# Fitting a nanobody to an acidic face of a Rhizobium DUF6894 protein

How do you grip a surface that mixes greasy side chains with carboxylates? Hydrophobic groups favor burial, while acids and exposed backbone need polar partners to replace the water they lose. This site on a DUF6894 domain-containing protein from Rhizobium sp. BK313 poses both demands, across helix, strands and loops.

Target sequence: MTKVFFTTTDKDGVIVGDTGYDYPDLIAAIAQAKATLAEMASDNIPLQAGDVLSVSIENVRRDTVATMRLVFQIEFPTSAV

Starting nanobody: QVQLVESGGGLVQAGGSLRLSCAASGRTSSLKAMGWFRQAPGKERESVAAIQWRSGLIHYADSVKGRFTISRDNSKNTVYLQMNSLKPEDTAVYYCAASGRFALGLEERYDYWGQGTQVTVSS

Structure prediction before any mutation:
């Protein structure tokens, strides 16, 4: 088991998690961080161009060991209108 | 436009158990998180536990970890707090809260609040 903390960033700010979560390994913690990031994306609709959502996984020393980001962008093709 | 109703509070001896319930009604389709907060006399309100609707990520305060369990019943928009191994310091008014966004234990992200239910743990 490994203990990790999550820090999340969305349009409303940063939540620095003070709860430790126990996982079998980092792969399991990443799976949870992915699910959390997906939920955050759903909760922040409508998104604006340039919005960044992130979940960082931290060890017990509060070193970041992984960061997942979703970046929302809008691209408009060049066209004659 | 969301109403929260707590139930299950009461008086219990130290070492005992209680199960709190919180039923949400109204425009519940917008809810993204629900949780429990508590306030003891003369203290600031603190987070106890929270659950995120879609990811299933659960927050517990360190003081209750291993003793309290939050769960939900999706068919009823109801969350539960199973409180085991209760201690006198768990005595407080317990509030159910709900949020339309990702919130965990961050009180300022919760927009809907119940009236609270008293939990008293005697020694």
């Amino acid at each position: 088991m490994t203990k990790v903390f999550f820090t999340t960033t969305d349009k409303d700010g940063v939540i620095v998690g003070d709860t430790g979560y126990d996982y079998p390994d980092l792969i399991a913690a990443i799976a949870q961080a992915k699910a959390t990031l997906a939920e955050m994306a759903s909760d922040n609709i409508p998104l604006q161009a340039g919005d960044v959502l992130s979940v960082s996984i931290e060890n017990v020393r509060r070193d970041t060991v992984a960061t997942m980001r979703l970046v929302f962008q809008i691209e408009f093709p060049t066209s004659a209108v | 436009q969301v109403q929260l109703v707590e139930s299950g509070g009461g008086l219990v001896q130290a070492g005992g158990s209680l199960r709190l319930s919180c039923a949400a009604s109204g425009r519940t389709s917008s809810l993204k998180a629900m949780g429990w907060f508590r306030q003891a006399p003369g203290k600031e309100r603190e987070s106890v536990a929270a659950i995120q609707w879609r990811s299933g990520l659960i927050h517990y305060a360190d003081s209750v970890k291993g003793r309290f369990t939050i769960s939900r019943d999706n068919s009823k928009n109801t969350v539960y707090l199973q409180m085991n191994s209760l201690k006198p310091e768990d005595t407080a008014v317990y509030y159910c809260a709900a949020s339309g966004r990702f919130a965990l234990g961050l009180e300022e992200r919760y927009d809907y609040w119940g009236q609270g239910t008293q939990v008293t743990v005697s020694s």

The structures and outcomes here are computed, not measured, and experiments might tell a different story. Numbering is sequential along each chain and follows no antibody scheme. A script chooses the edits, always in the nanobody, and each variant is compared with the baseline, the best design so far.

At the outset, the nanobody's CDR2 lies against target Phe6, Tyr21 and the helix bearing Gln32, Thr36 and Glu39. CDR3 reaches target Ile15, Met40 and several aspartates.

## 1. p.Gln52Leu, p.Ala103Ser and p.Gly105Asn

In CDR2, Gln52 rests against target Glu39. In CDR3, Ala103 grazes target Ile15 and Gly105 has no regular partner.

Predicted affinity decreases, and the variant has no reliable placement. Leucine may be a poor neighbor for a carboxylate, but the edits cannot be separated.

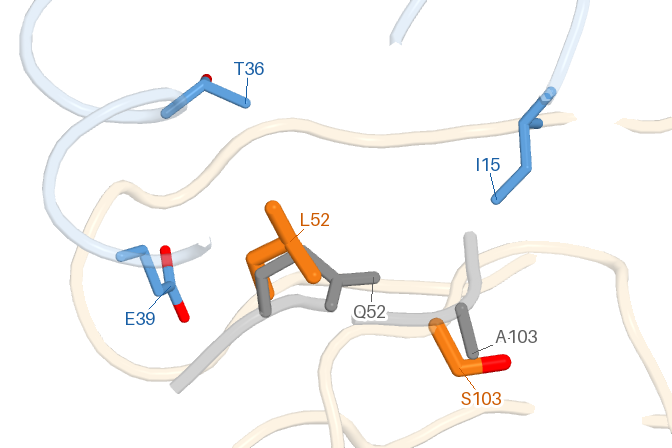
The edits p.Gln52Leu and p.Ala103Ser near target Ile15, Thr36 and Glu39, with old side chains gray, new ones orange and target residues blue. In every panel, a dashed line is a polar contact in that particular model; the description keeps to bonds found in a majority of the models.

## 2. p.Arg54Gln and p.Phe102Asn

Arg54 in CDR2 hydrogen-bonds to target Glu39 and Ser42. Phe102 in CDR3 lies against target Thr8, Ile15, Thr36, Glu39 and Met40.

This is a poorer predicted binder, with an uncertain pose. Giving up both a broad ring and a positive charge beside an acid could explain it.

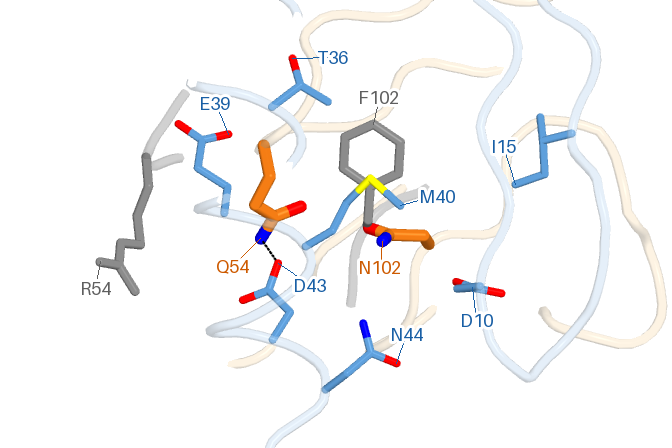
The edits p.Arg54Gln and p.Phe102Asn with target Ile15, Thr36, Glu39 and Met40.

## 3. p.Arg101Leu and p.Ala103Leu

CDR3's Arg101 forms a salt bridge with target Asp12, while Ala103 just reaches target Ile15.

The modelled interface deteriorates, leaving no dependable contacts to read. Leucine cannot replace the charge pair, and may also crowd position 103. The starting design remains the baseline.

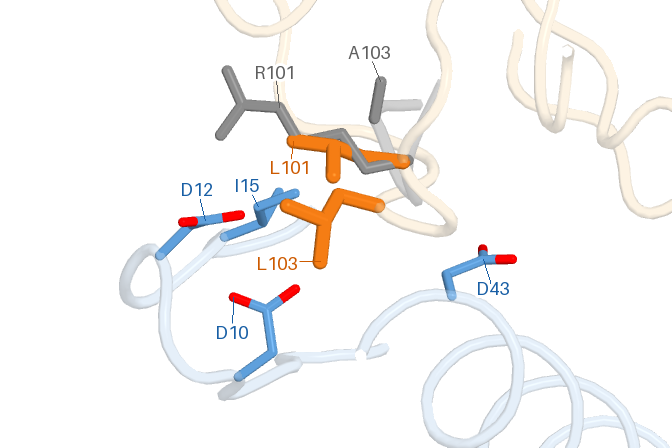
The edits p.Arg101Leu and p.Ala103Leu, laid onto the earlier pose beside target Asp10, Asp12 and Ile15.

## 4. p.Lys32Asn, p.Ile58Val and p.Phe102His

Lys32 in CDR1 pairs with target Asp43, and the backbone of Ile58 in CDR2 bonds to target Tyr21. Phe102 covers the patch around target Thr8 and Met40.

Predicted affinity increases, and all three edits carry forward. Asn32 hydrogen-bonds to target Asp43, while Val58 adds packing and a backbone bond with target Thr19. His102 keeps contact with target Thr8 and Met40 and hydrogen-bonds to Glu39. A ring with polar nitrogens plausibly suits this mixed patch, though no edit can be credited alone.

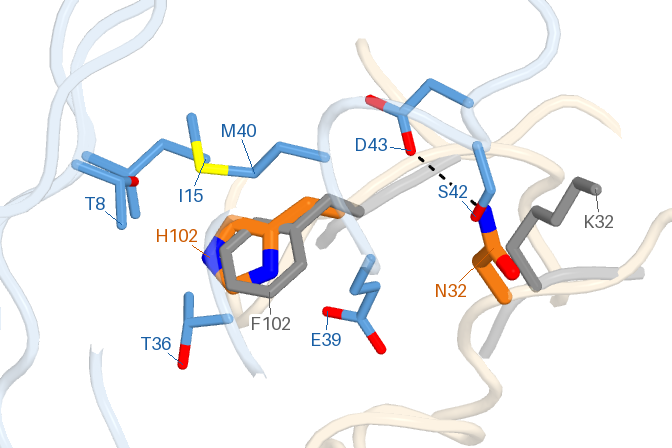
The edits p.Phe102His and p.Lys32Asn with target Thr8, Glu39, Met40 and Asp43.

## 5. p.Asn32Tyr and p.Gln52Asn

Asn32 holds its hydrogen bond to target Asp43, and Gln52 leans on target Glu39.

The variant is a much poorer predicted binder and finds no clear pose. Tyrosine may be too bulky for the old bond, and the shorter amide at 52 may fall short of the helix.

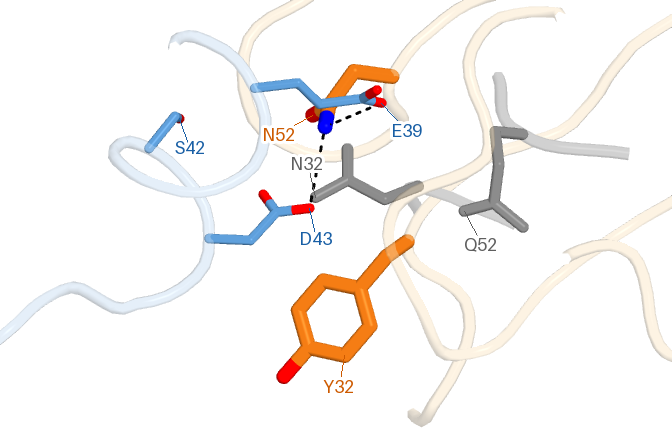
The edits p.Asn32Tyr and p.Gln52Asn near target Glu39, Ser42 and Asp43.

## 6. p.Leu104Gly and p.Gly105Asn

In CDR3, Leu104 sits against target Ile15, while Gly105 lacks a lasting contact.

The modelled interface improves, making this the baseline. Gly104 only brushes target Ile15, and Asn105 skims Ile15 and Asp18. Framework Tyr60 gains a backbone bond to target Asp18 as His59 loses its hydrogen bond there.

These contacts hardly explain the gain; moving the glycine may let the loop bend more comfortably. Asn105 also appeared in variant 1, a reminder that an edit's company matters.

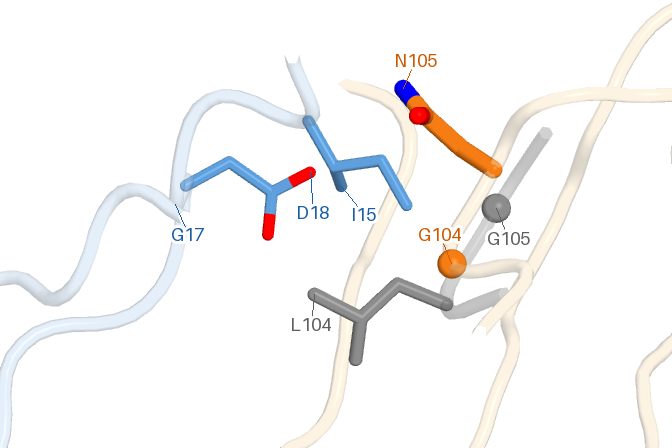
The edits p.Leu104Gly and p.Gly105Asn beside target Ile15, Gly17 and Asp18.

## 7. p.His59Met and p.Leu106Ile

His59 in CDR2 lies against target Asp18, and Leu106 in CDR3 against target Ile15.

Predicted affinity decreases sharply, and the binding arrangement becomes uncertain. Methionine offers an acid little, while isoleucine branches closer to the backbone and could distort the loop.

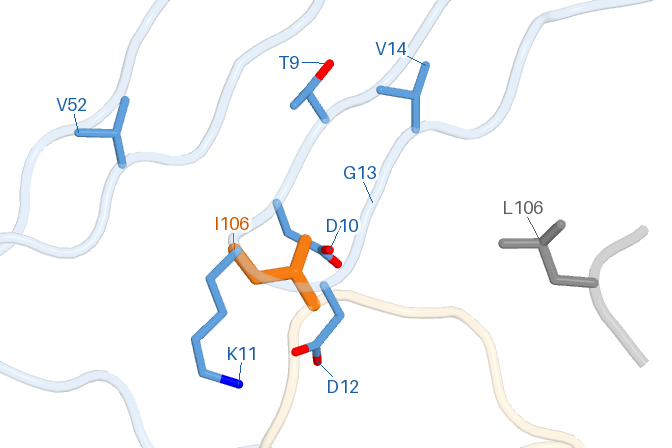
The edit p.Leu106Ile, laid onto the earlier pose near target Asp10, Asp12 and Val14.

## 8. p.Ser55Asn and p.Asn105Lys

CDR2's Ser55 bonds to target Glu39 through both side chain and backbone. Asn105 lightly touches target Ile15 and Asp18.

The modelled interface deteriorates greatly, with no trustworthy pose. Asparagine may not fit the serine's space, and adding a positive charge near acids evidently guarantees nothing.

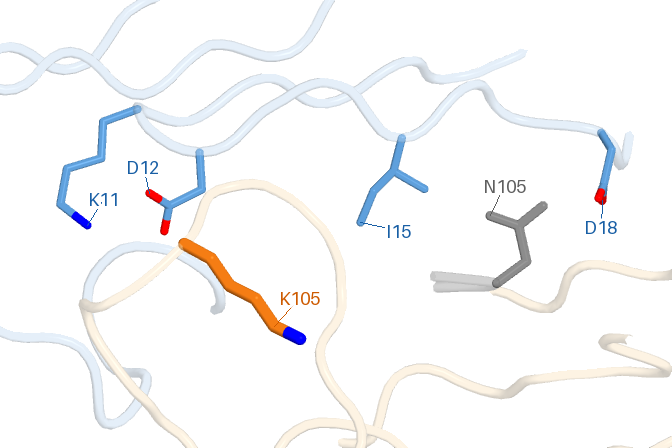
The edit p.Asn105Lys, laid onto the earlier pose near target Asp12, Ile15 and Asp18.

## 9. p.Ser55Ala and p.Arg109Thr

Ser55 offers its hydroxyl to target Glu39, and Arg109 in CDR3 makes a salt bridge with target Asp10.

A much poorer predicted binder results, its position unresolved. Each edit removes a carboxylate's partner, so either could be responsible.

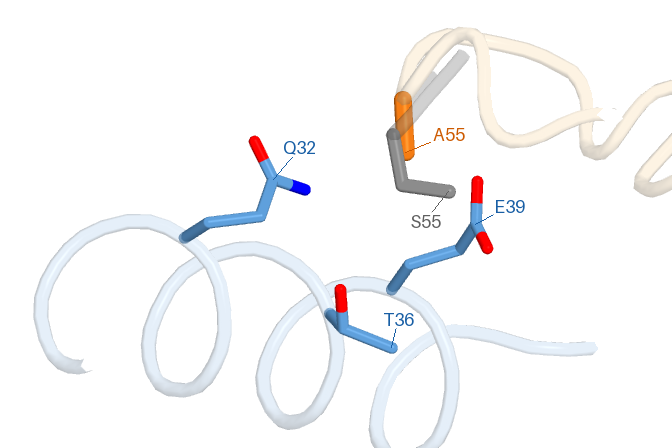
The edit p.Ser55Ala, laid onto the earlier pose beside target Gln32, Thr36 and Glu39.

## 10. p.Gly104Arg and p.Leu106Trp

Both old residues face target Ile15, Gly104 marginally and Leu106 closely.

Predicted affinity decreases steeply, and no convincing complex emerges. Two very large side chains may be more than this stretch of CDR3 can accommodate.

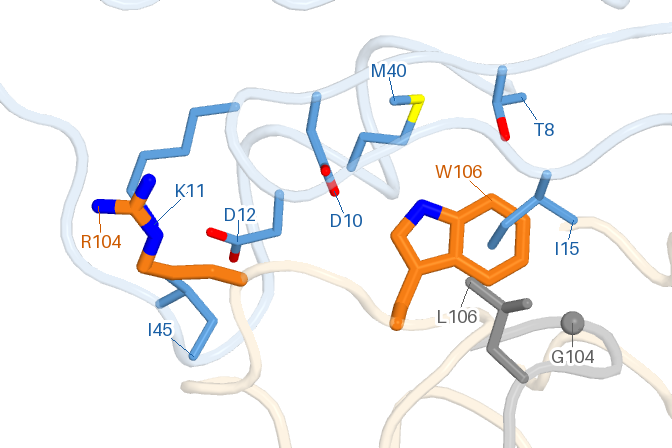
The edits p.Gly104Arg and p.Leu106Trp, laid onto the earlier pose near target Asp10, Asp12, Ile15 and Met40.

## 11. p.Arg54Asp, p.Val58Ala and p.Leu106Phe

Arg54 engages target Glu39 and Ser42. Val58 rests on target Thr19, with backbone bonds to Thr19 and Tyr21, and Leu106 meets target Ile15.

The variant is a far poorer predicted binder, without a settled pose. Repulsion between Asp54 and target Glu39 is one likely cost, alongside altered packing at the other positions. Variant 6 remains the baseline.

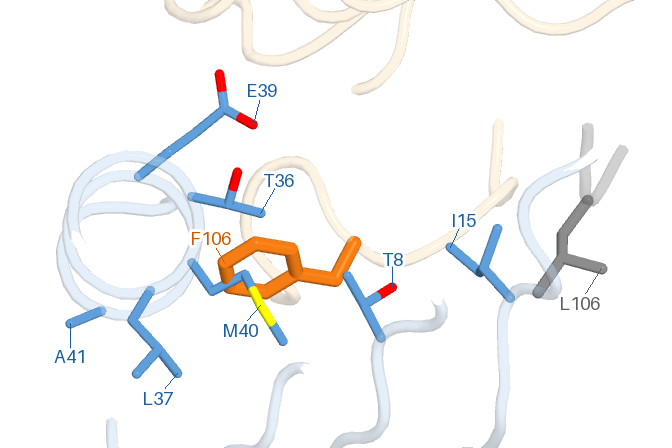
The edit p.Leu106Phe, laid onto the earlier pose near target Thr8, Ile15 and Met40.

## 12. p.Gly56Ala and p.Leu57Asn

In CDR2, Gly56 scarcely reaches target Tyr21, while Leu57 nestles among target Phe6, Tyr21, Gln32 and Thr36.

Predicted affinity increases greatly, and both edits enter the baseline. The pose shifts, and Ala56 takes over the packing against target Phe6, Tyr21 and Gln32. Asn57 hydrogen-bonds to the backbone of target Phe6 and Ile15, while its own backbone bonds to Tyr21.

Along the helix, Arg54 and Ser55 trade their earlier hydrogen bonds to target Glu39 for backbone bonds to Gln32 and Thr36, respectively. Arg54 also gains a salt bridge with target Glu39. The pair of edits seems to divide the work: a methyl group covers the aromatic patch while an amide satisfies strand backbone.

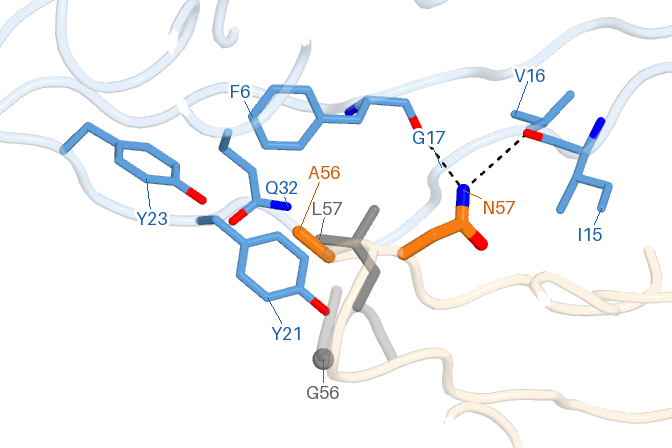
The edits p.Gly56Ala and p.Leu57Asn with target Phe6, Ile15, Tyr21 and Gln32.

## 13. p.Ser55Arg, p.Val58Ala and p.Leu106Ile

Ser55 now sits against target Thr36. Val58 rests on target Thr19 and shares a backbone bond with Asp18, while Leu106 contacts target Asp12 and Ile15.

The modelled interface deteriorates severely, and the pose is unreliable. Arginine may be too large so close to the helix, although the other edits have each appeared in a poorer variant already.

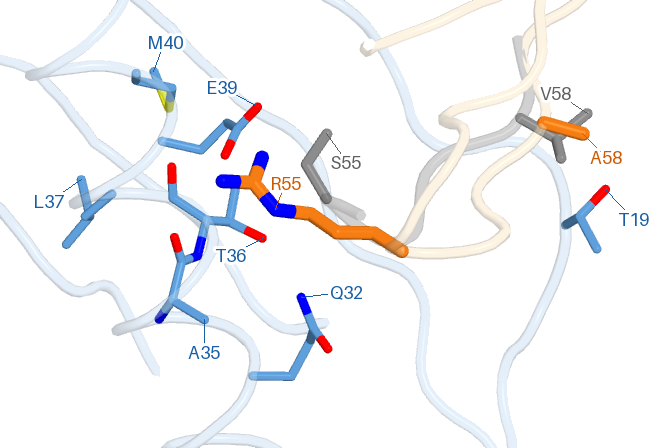
The edits p.Ser55Arg and p.Val58Ala, laid onto the earlier pose near target Thr19, Thr36 and Glu39.

## 14. p.Ala103Leu and p.Asn105Arg

Ala103 grazes target Ile15, and Asn105 brushes target Val14 and Ile15.

This is a much poorer predicted binder, with no firm placement. Losing such faint contacts explains little; the added bulk may disturb CDR3's shape.

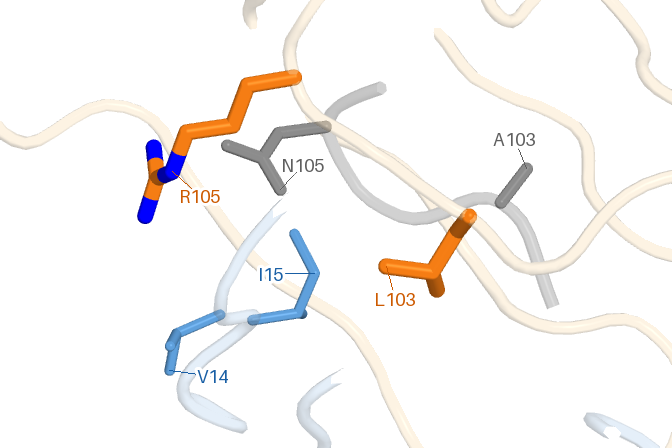
The edits p.Ala103Leu and p.Asn105Arg beside target Val14 and Ile15.

## 15. p.Asn57Leu and p.Gly104Ala

Asn57 bonds to the backbone of target Phe6 and Ile15, while Gly104 only skims Ile15.

Predicted affinity decreases substantially. The pose shifts, with Leu57 back among target Phe6, Tyr21, Gln32 and Thr36, and Ala104 against Ile15. Arg54 and Ser55 return to their backbone bonds with target Glu39, and the Arg54 salt bridge disappears.

Ala56 is still present, so it does not appear to hold the newer pose alone. The reversal points to Asn57's hydrogen bonds, although Ala104 may share the cost.

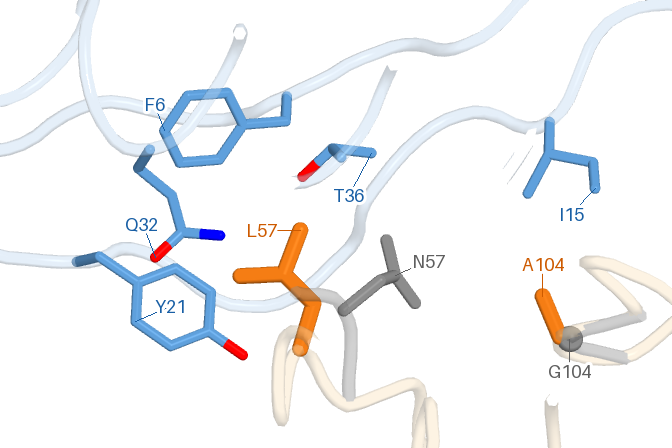
The edits p.Asn57Leu and p.Gly104Ala near target Phe6, Ile15, Tyr21 and Gln32, with the old binder laid onto the new pose.

## 16. p.Asn32Leu, p.Gln52Leu and p.Ser55His

Binder Asn32 and Gln52 now make only glancing contact with target Glu39 and Tyr21, respectively. Ser55 packs against target Thr36 and bonds to it through the backbone.

The modelled interface deteriorates markedly, leaving the pose in doubt. Histidine could crowd the helix, and the leucines remove polar groups that may support the loops.

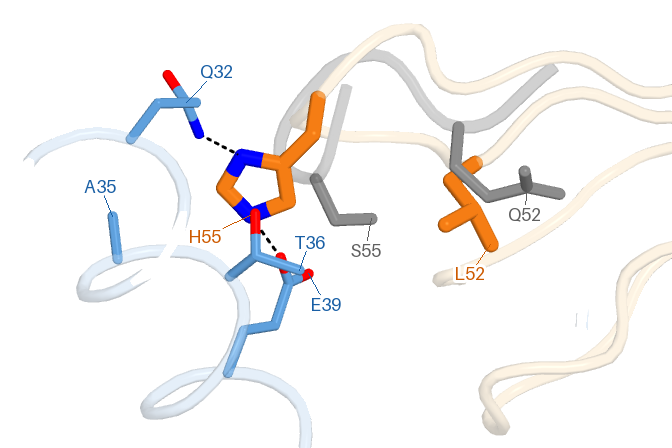
The edits p.Ser55His and p.Gln52Leu near target Gln32, Thr36 and Glu39.

## 17. p.Arg54Gln and p.Asn105His

Arg54 has its salt bridge with target Glu39 and its backbone bond to Gln32. Asn105 lies at the fringe of target Val14 and Ile15.

Predicted affinity decreases heavily, and no dependable pose remains. The lost charge pair is a natural suspect, though His105 cannot be ruled out.

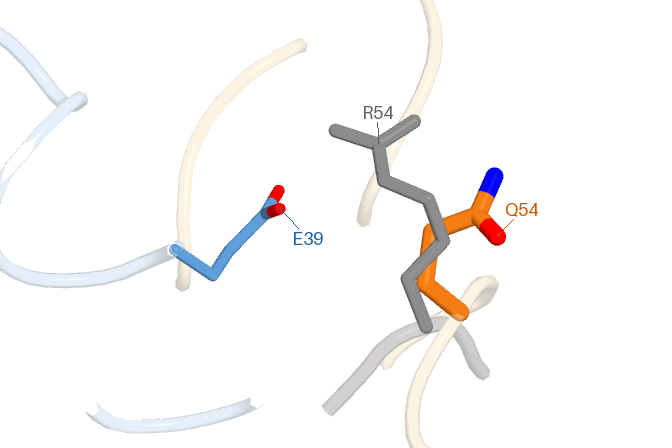
The edit p.Arg54Gln, laid onto the earlier pose beside target Glu39.

## 18. p.Arg54Lys, p.Ser55Asp and p.Gly100Phe

Arg54 pairs with target Glu39, Ser55 meets target Thr36, and Gly100 in CDR3 just reaches target Asp43.

The result is a far poorer predicted binder that cannot be placed with confidence. Lysine keeps the charge but lacks arginine's flat bonding group. Asp55 may repel target Glu39, and Phe100 may strain the loop.

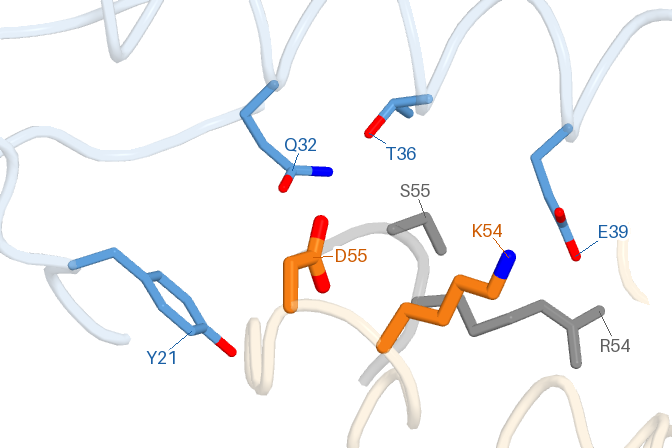
The edits p.Arg54Lys and p.Ser55Asp, laid onto the earlier pose near target Gln32, Thr36 and Glu39.

## The resulting design

Variant 12 is the best overall, a far better predicted binder than the start, with a confidently modelled interface. It carries p.Lys32Asn, p.Gly56Ala, p.Leu57Asn, p.Ile58Val, p.Phe102His, p.Leu104Gly and p.Gly105Asn.

Final nanobody: QVQLVESGGGLVQAGGSLRLSCAASGRTSSLNAMGWFRQAPGKERESVAAIQWRSANVHYADSVKGRFTISRDNSKNTVYLQMNSLKPEDTAVYYCAASGRHAGNLEERYDYWGQGTQVTVSS

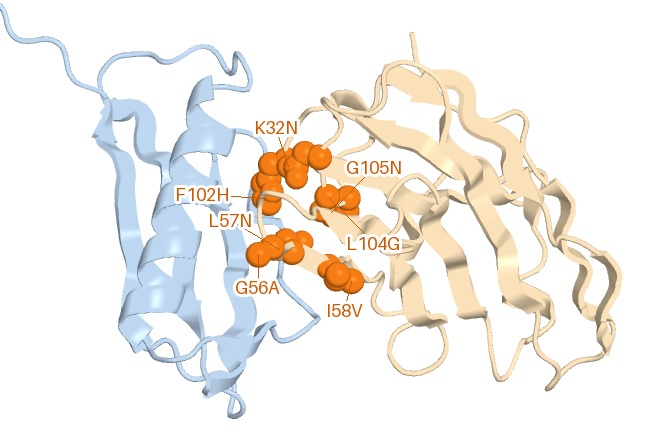
The whole final complex, with the target pale blue, the binder pale orange and side chains that differ from the start as orange spheres.

## What this target wants

The predictions favor a CDR2 that combines compact packing with backbone recognition. Binder Ala56 covers target Phe6 and Tyr21, and the amide of Asn57 meets the backbone of Phe6 and Ile15. Small Ser55 fits against target Thr36, Val58 rests on Thr19, and His59 bonds to Val16 and Asp18.

They also favor positive partners placed at particular acids: binder Arg54 at target Glu39, framework Lys65 at Asp18, and Arg109 at Asp10 and Asp12. In CDR3, Arg101 lies against target Asp43, His102 offers a polar ring to Thr8 and Met40, and Leu106 supplies hydrophobic contact with Ile15.

Since every variant combines edits, the warnings apply to combinations. The predictions disfavor those that replace binder Arg54, Ser55 or Leu106, strip the charge from Arg109, restore leucine at 57, or put large side chains at 100 and 103 to 105. Overall, they favor modest side chains and well-placed hydrogen bonds over added bulk.